Target: DUF493 domain-containing protein, from Myxococcota: MAQSTRRAPERELIESQHEFPGEYLIKAFGPASATFREGAVAAARGAVGDRVSVSERLSSKGNSVCVTLVLQAQTVDEVIATYERLHELSELKLIL
Starting binder, a minibinder: NEEKRKEIRSLLEELDESEDIDEANEIVDKIMEVAGKEVVYEAAERIGWVNLFKLILKKELSQ

Folding the sequences together gives this model.
Amino acid sequence: MAQSTRRAPERELIESQHEFPGEYLIKAFGPASATFREGAVAAARGAVGDRVSVSERLSSKGNSVCVTLVLQAQTVDEVIATYERLHELSELKLIL
Amino acid sequence: NEEKRKEIRSLLEELDESEDIDEANEIVDKIMEVAGKEVVYEAAERIGWVNLFKLILKKELSQ
Repeated sequence: MAQSTRRAPERELIESQHEFPGEYLIKAFGPASATFREGAVAAARGAVGDRVSVSERLSSKGNSVCVTLVLQAQTVDEVIATYERLHELSELKLIL
Repeated sequence: NEEKRKEIRSLLEELDESEDIDEANEIVDKIMEVAGKEVVYEAAERIGWVNLFKLILKKELSQ
């Protein structure tokens, strides 16, 4: 079995822990900047359109933000697309 | 090995609740210490950093 570098978990792994259609939560961490915040939201909207709820929380130091994206995903492919778009953000520090 | 699994499961619950990157990074470091750096890096390289510890480690801990 060939191992590949991915920007999203394997389809089967996601499906083993989640049912679709359903909610899927992604936390993206990056600098507390409009560029990163808007980029994270755009990544989710590019995959699921309006079917995402967004909230933000600044780190205790105030220089980083956690953008929480709650997707109402219809398929696992929409989740994978969101992860792939988030990994295109050059300032991304961590995804949970 | 059962004690390690319980500790990793607890750390994953803490990580899932974190919204502070410094706290999150500290928890990830603890998970690497308990689970082994190679296991975590292999999973991270295969699927990215996203939900790495929730999906892969949960699956392995359930067995």
Every structure and outcome here is computed, not measured: a prediction model builds each complex, and each effect comes from comparing its interface scores between designs.

Problem: The starting design is the first running best. Two replacements go into its third helix together, E to R at position 45 and G to Q at position 48. What happens to predicted binding?

Solution: It stays about the same, so the starting design remains the running best. E45 only grazes the target's T5 and R6, and G48 only grazes R6 and H87. In the new model neither R45 nor Q48 holds a lasting contact, the binder shifts, and L55 loses its place against the target's P9. Little was at stake at these two positions, which probably explains the small effect.

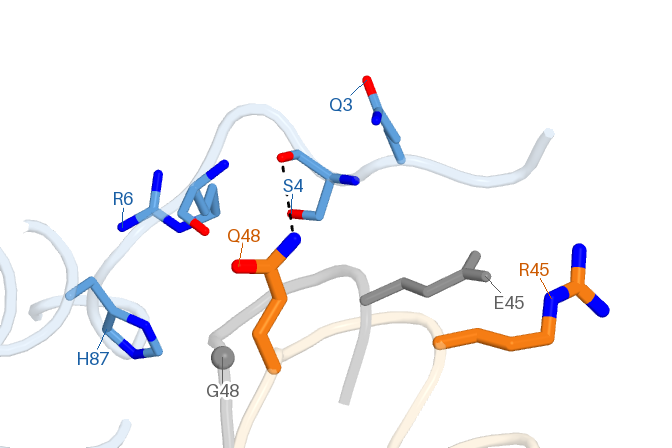
Close-up of E to R at position 45 and G to Q at position 48, with old side chains gray, new ones orange, and the target's Q3, S4, R6 and H87 blue. These views use one predicted model apiece and draw its polar contacts as dashes; the description keeps to bonds found in a majority of the models.

Problem: Three replacements are made together: Y to K at position 41 and E to D at position 42, both in a loop, and G to S at position 48 in helix 3. Is the complex helped or harmed?

Solution: The trial is predicted to destabilize the complex, and the running best stands. Y41 and E42 have no lasting contact with the target, and G48 only skims R6 and H87. The model gives no trustworthy placement for the new binder, so its contacts can't be read. The old contacts don't explain the loss, and the three replacements can't be told apart.

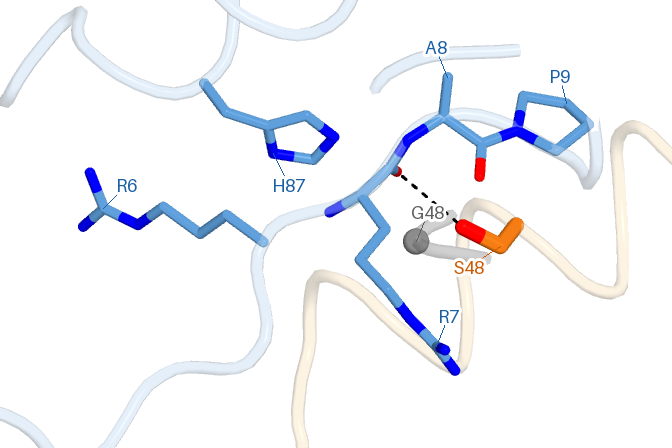
Close-up of G to S at position 48, near the target's R6, R7, A8, P9 and H87.

Problem: E to D at position 19, in the loop after helix 1, is combined with I to V at position 21, in helix 2, and E to W at position 42, in a loop. How does the trio fare?

Solution: Predicted binding is weaker, and the running best is kept. E19 pairs its negative charge with the target's R57 and also rests against C66. I21 lies against F29, K93 and L94, while E42 meets nothing on the target. The new placement is again unreliable. V is smaller than I and may fill the greasy patch less well, but this trial can't separate that from the other two replacements.

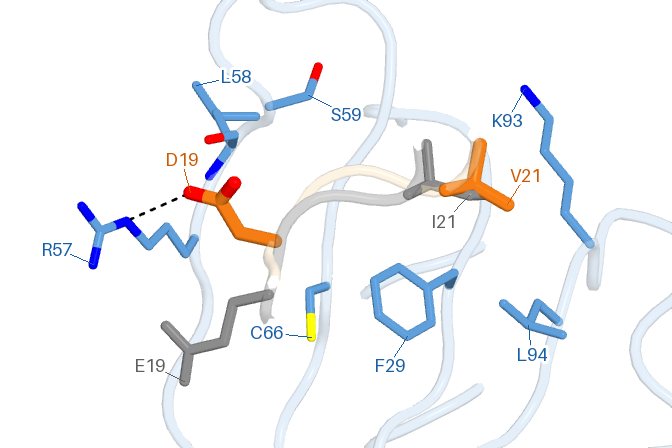
Close-up of E to D at position 19 and I to V at position 21, with the target's F29, R57, L58, S59, C66, K93 and L94.

Problem: S becomes K at position 18, in the loop between helices 1 and 2. Does a long, positively charged side chain matter here?

Solution: Hardly: predicted affinity is essentially unchanged, and the running best stays. S18 holds the target's K27 through a backbone hydrogen bond, and K18 keeps it. Elsewhere, L55 loses its contact with Q17. Since the bond at position 18 comes from the backbone, a new side chain probably has little to disturb.

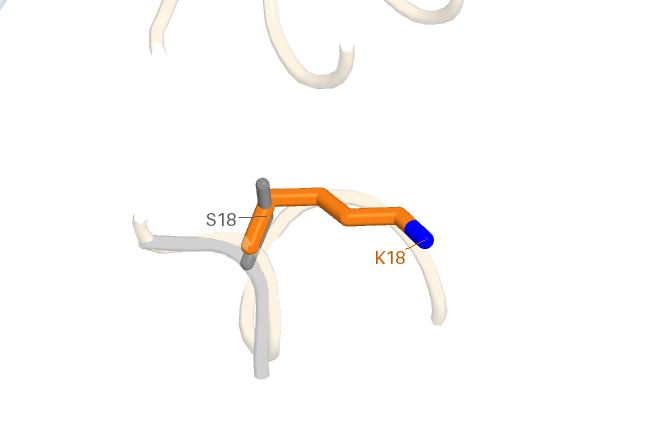
Close-up of S to K at position 18, where no target residue is close enough to be drawn.

Problem: Two replacements enlarge or reshape greasy side chains: A to L at position 24 in helix 2, and I to L at position 47 in helix 3. What do they do as a pair?

Solution: They leave predicted binding about level, so the running best is unchanged. A24 merely brushes the target's L94 and L96, whereas L24 sits firmly against F29 and L96. I47 leans on P9, but L47 only skims P9 and L13. The binder also shifts: D20 gains S60 and L55 loses P9. The gains and losses may roughly cancel.

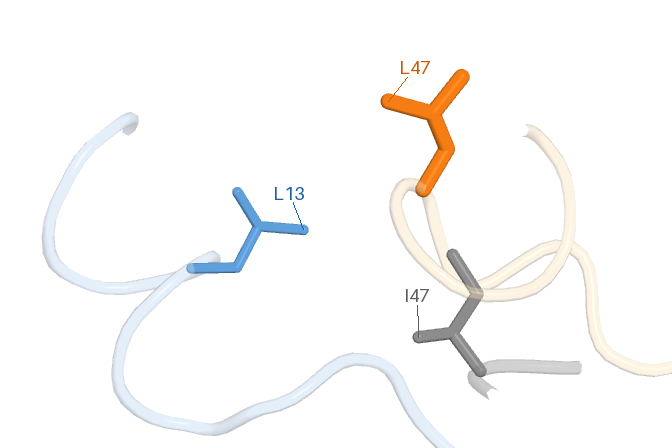
Close-up of I to L at position 47, with the old binder laid onto the new pose and the target's L13 drawn.

Problem: Helix 3 takes two replacements by the small residue A, W to A at position 49 and N to A at position 51. Does trimming cost anything?

Solution: No, the pair is predicted to stabilize the complex, and this design becomes the running best. W49 only grazes the target's H87, and A49 has no lasting contact. N51 hydrogen-bonds to Y24 and Y83; A51 gives up both bonds but rests against Y83. Meanwhile I47 gains contact with L92, K93 and L94. Less bulk may let the helix settle better, though the trial doesn't show which replacement matters.

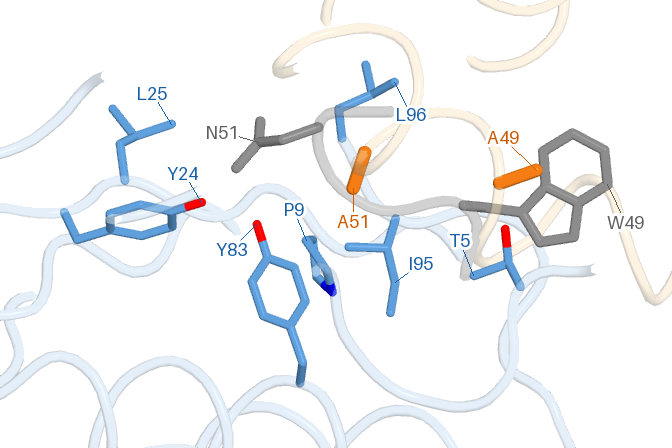
Close-up of W to A at position 49 and N to A at position 51, with the target's T5, P9, Y24, L25, Y83, I95 and L96.

Problem: The running best now receives I to L at position 27 in helix 2, plus A to E at position 44 and I to R at position 56, both in helix 3. Better or worse?

Solution: It is predicted to bind better, and all three replacements carry forward. Positions 27 and 44 have no lasting target contact before or after. At position 56, both I and R lie against the target's L13, and nearby K59 gains S16. The long carbon chain of R may preserve the greasy contact, but the improvement belongs to the set, not to R56 alone.

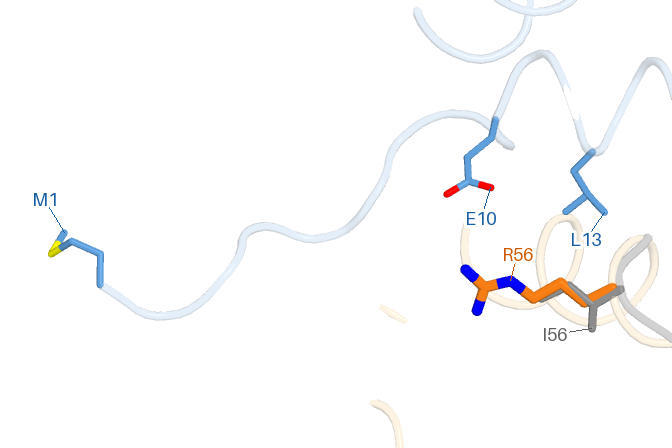
Close-up of I to R at position 56, with the target's M1, E10 and L13.

Problem: D to Y at position 22 and N to L at position 25, both in helix 2, are joined by K to N at position 54 in helix 3. Can the interface absorb them?

Solution: The trial is predicted to diminish binding greatly, and the running best stays. D22 forms a salt bridge with the target's K61, while N25 grazes L94 and K54 grazes L96. The new arrangement is too uncertain to interpret. Y can't supply the negative charge that K61 meets in D22, a plausible part of the loss, though the replacements arrive together.

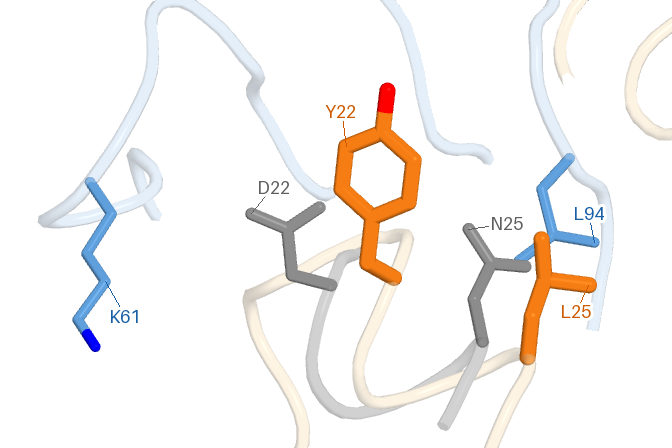
Close-up of D to Y at position 22 and N to L at position 25, with the target's K61 and L94.

Problem: L to M at position 15 in helix 1, D to F at position 22 in helix 2 and L to F at position 52 in helix 3 are introduced at once. What is the result?

Solution: Predicted binding is far weaker, and the running best is retained. L15 rests against the target's L96, D22 pairs with K61, and L52 sits against P9. The model doesn't place the new binder reliably. Position 22 again loses its negative charge, which may contribute, but the other two replacements also alter contacting residues.

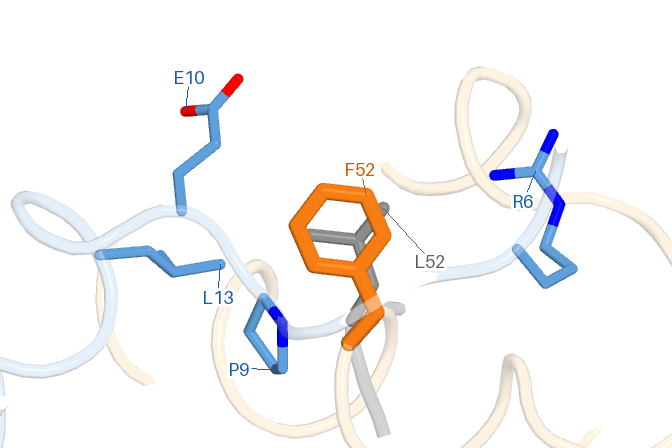
Close-up of L to F at position 52, with the target's R6, P9, E10 and L13.

Problem: E to D at position 19, in the loop after helix 1, is now the only replacement. Does the shorter acid suffice?

Solution: It does: predicted affinity neither rises nor falls noticeably, and the running best stays. E19 forms its salt bridge with the target's R57; D19 forms one with K27 instead, still resting against R57 and C66. Either acid finds a positive partner, which likely explains the tie. On this evidence, D19 alone is an unlikely cause of the earlier loss beside V21 and W42.

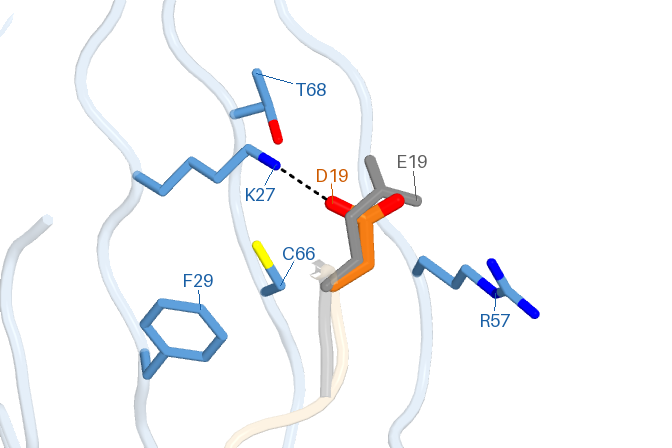
Close-up of E to D at position 19, with the target's K27, F29, R57, C66 and T68.

Problem: At position 52, in helix 3, L becomes Q. What does a polar side chain do here?

Solution: This single replacement is predicted to boost binding, and Q52 joins the running best. L52 leans only on the target's P9. Q52 reaches R6, P9, E10 and L13, and its side chain hydrogen-bonds to the backbone of E10. L55 gains I14, although I47 loses its contact with L94 and a backbone hydrogen bond with I95. A polar side chain that can also hydrogen-bond probably suits this mixed surface better than a purely greasy one.

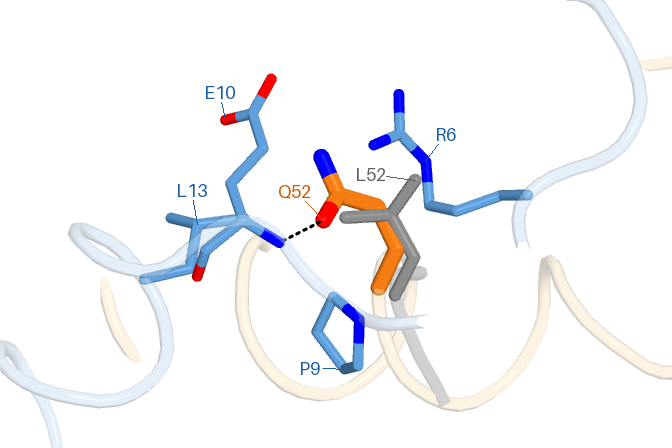
Close-up of L to Q at position 52, with the target's R6, P9, E10 and L13.

Problem: E to P at position 38, in a loop, comes with K to Y at position 59, near the end of helix 3. Where does predicted affinity go?

Solution: It rises, and both replacements enter the running best. Position 38 has no lasting contact with the target either way. K59 rests against S16, while Y59 covers both S16 and L13. The broad aromatic ring may suit greasy L13, but P38 could also contribute.

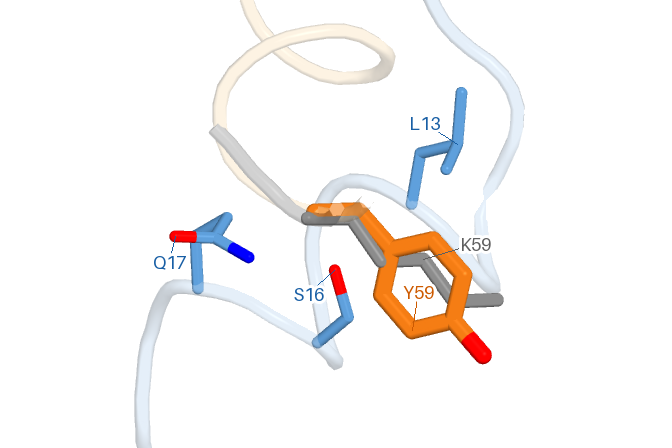
Close-up of K to Y at position 59, with the target's L13, S16 and Q17.

Problem: N to Y at position 25 in helix 2 is paired with V to A at position 50 and F to M at position 53, both in helix 3. Does the mixture pay?

Solution: Predicted binding is no different to speak of, so the running best stands. N25 only brushes L94, whereas Y25 rests on it and hydrogen-bonds to the backbone of K93. V50 sits against L94, but the smaller A50 merely grazes L94, I95 and L96. Position 53 has no lasting contact before or after. A51 gains L96 and Q52 loses L13. The new tyrosine contacts may be offset by the weaker hold at position 50.

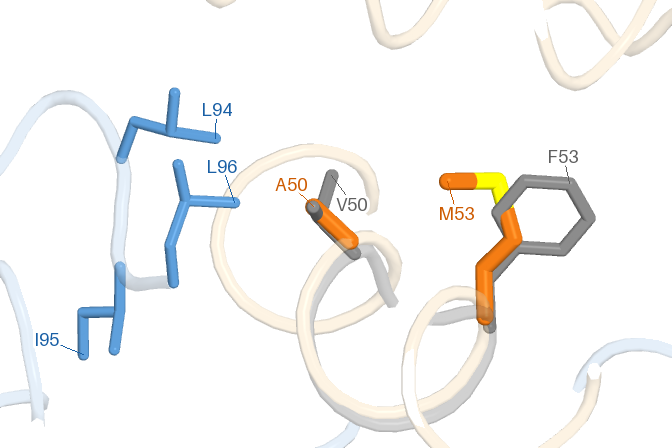
Close-up of V to A at position 50 and F to M at position 53, with the target's L94, I95 and L96.

Problem: E to A at position 7, in helix 1, removes a charge. Does the target notice?

Solution: Apparently not; the complex is predicted to be about as stable as before, and the running best stays. Neither E7 nor A7 has a lasting target contact, which fits the lack of effect.

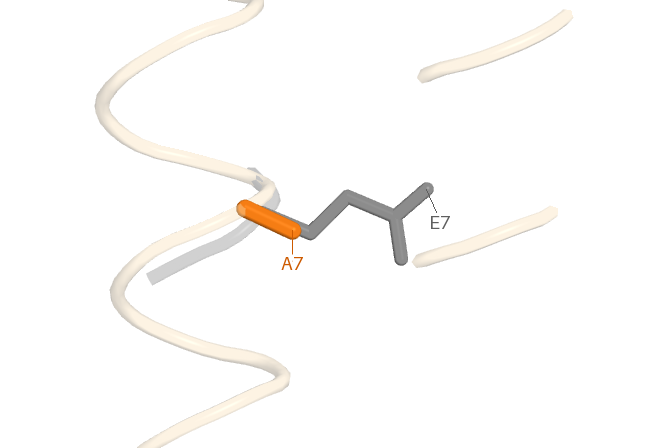
Close-up of E to A at position 7, where no target residue is close enough to be drawn.

Problem: I to R at position 47, in helix 3, exchanges a greasy side chain for a charged one. Is that a gain?

Solution: Neither gain nor loss is predicted, and the running best is kept. I47 lies against the target's L92 and K93. R47 keeps both contacts and adds a side-chain hydrogen bond to the backbone of L92. Placing a positive charge beside K93 may cancel that benefit.

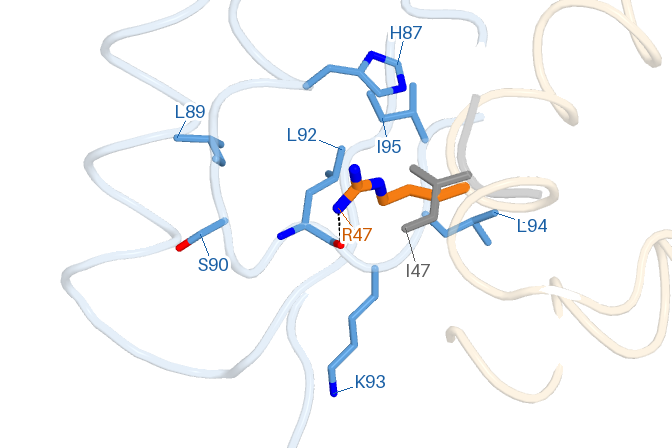
Close-up of I to R at position 47, with the target's H87, L89, S90, L92, K93, L94 and I95.

Problem: At position 17, near the end of helix 1, E becomes A. Does losing this negative charge matter?

Solution: Predicted binding holds steady, and the running best remains in place. Both E17 and A17 only graze the target's K27. Although E and K carry opposite charges, the contact is probably too slight to count.

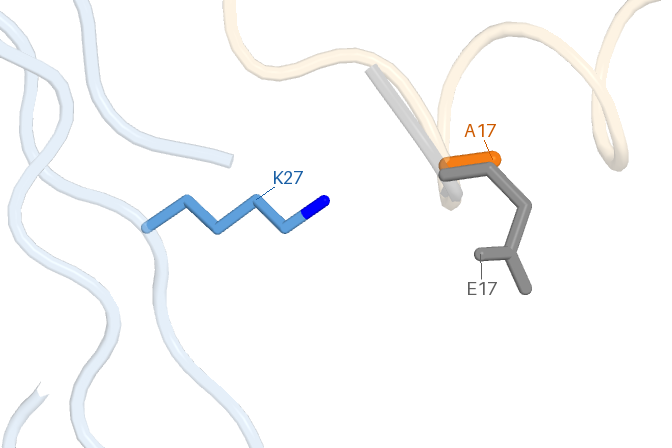
Close-up of E to A at position 17, with the target's K27.

The overall best is the running best that gained P38 and Y59, and it is predicted to bind far better than the starting design: NEEKRKEIRSLLEELDESEDIDEANELVDKIMEVAGKPVVYEAEERIGAVAQFKLRLKYELSQ

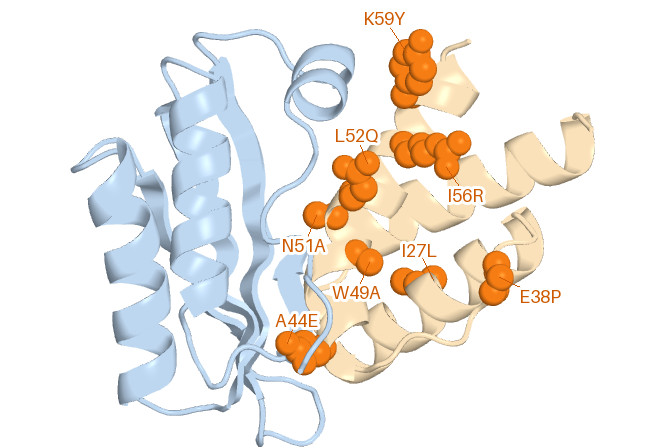
The whole final complex, with the target pale blue, the binder pale orange, and the side chains that differ from the start shown as orange spheres.

What does this target want from a binder? The predictions favor an acid at position 19, where E and D both find a positive partner, and probably D at position 22, facing K61; Y and F there both appear in trials with large losses, though always in company. The backbone at position 18 holds K27 whichever of the two side chains is present. Greasy residues at positions 15, 21 and 50 cover the target's strands, and L55 rests against P9, I14 and Q17.

Along helix 3, the clearest single lesson is Q at position 52, beside R6, E10 and L13. Y59 and R56 both lie against L13, and A51 against Y83, but each arrives with other replacements, so its own share is unknown. Position 47 tolerates I or R, and L as part of a pair. The predictions advise against giving up the acid at position 22, and suggest caution with F at position 52 and with changes at positions 41 and 42, whose losses the contacts don't explain.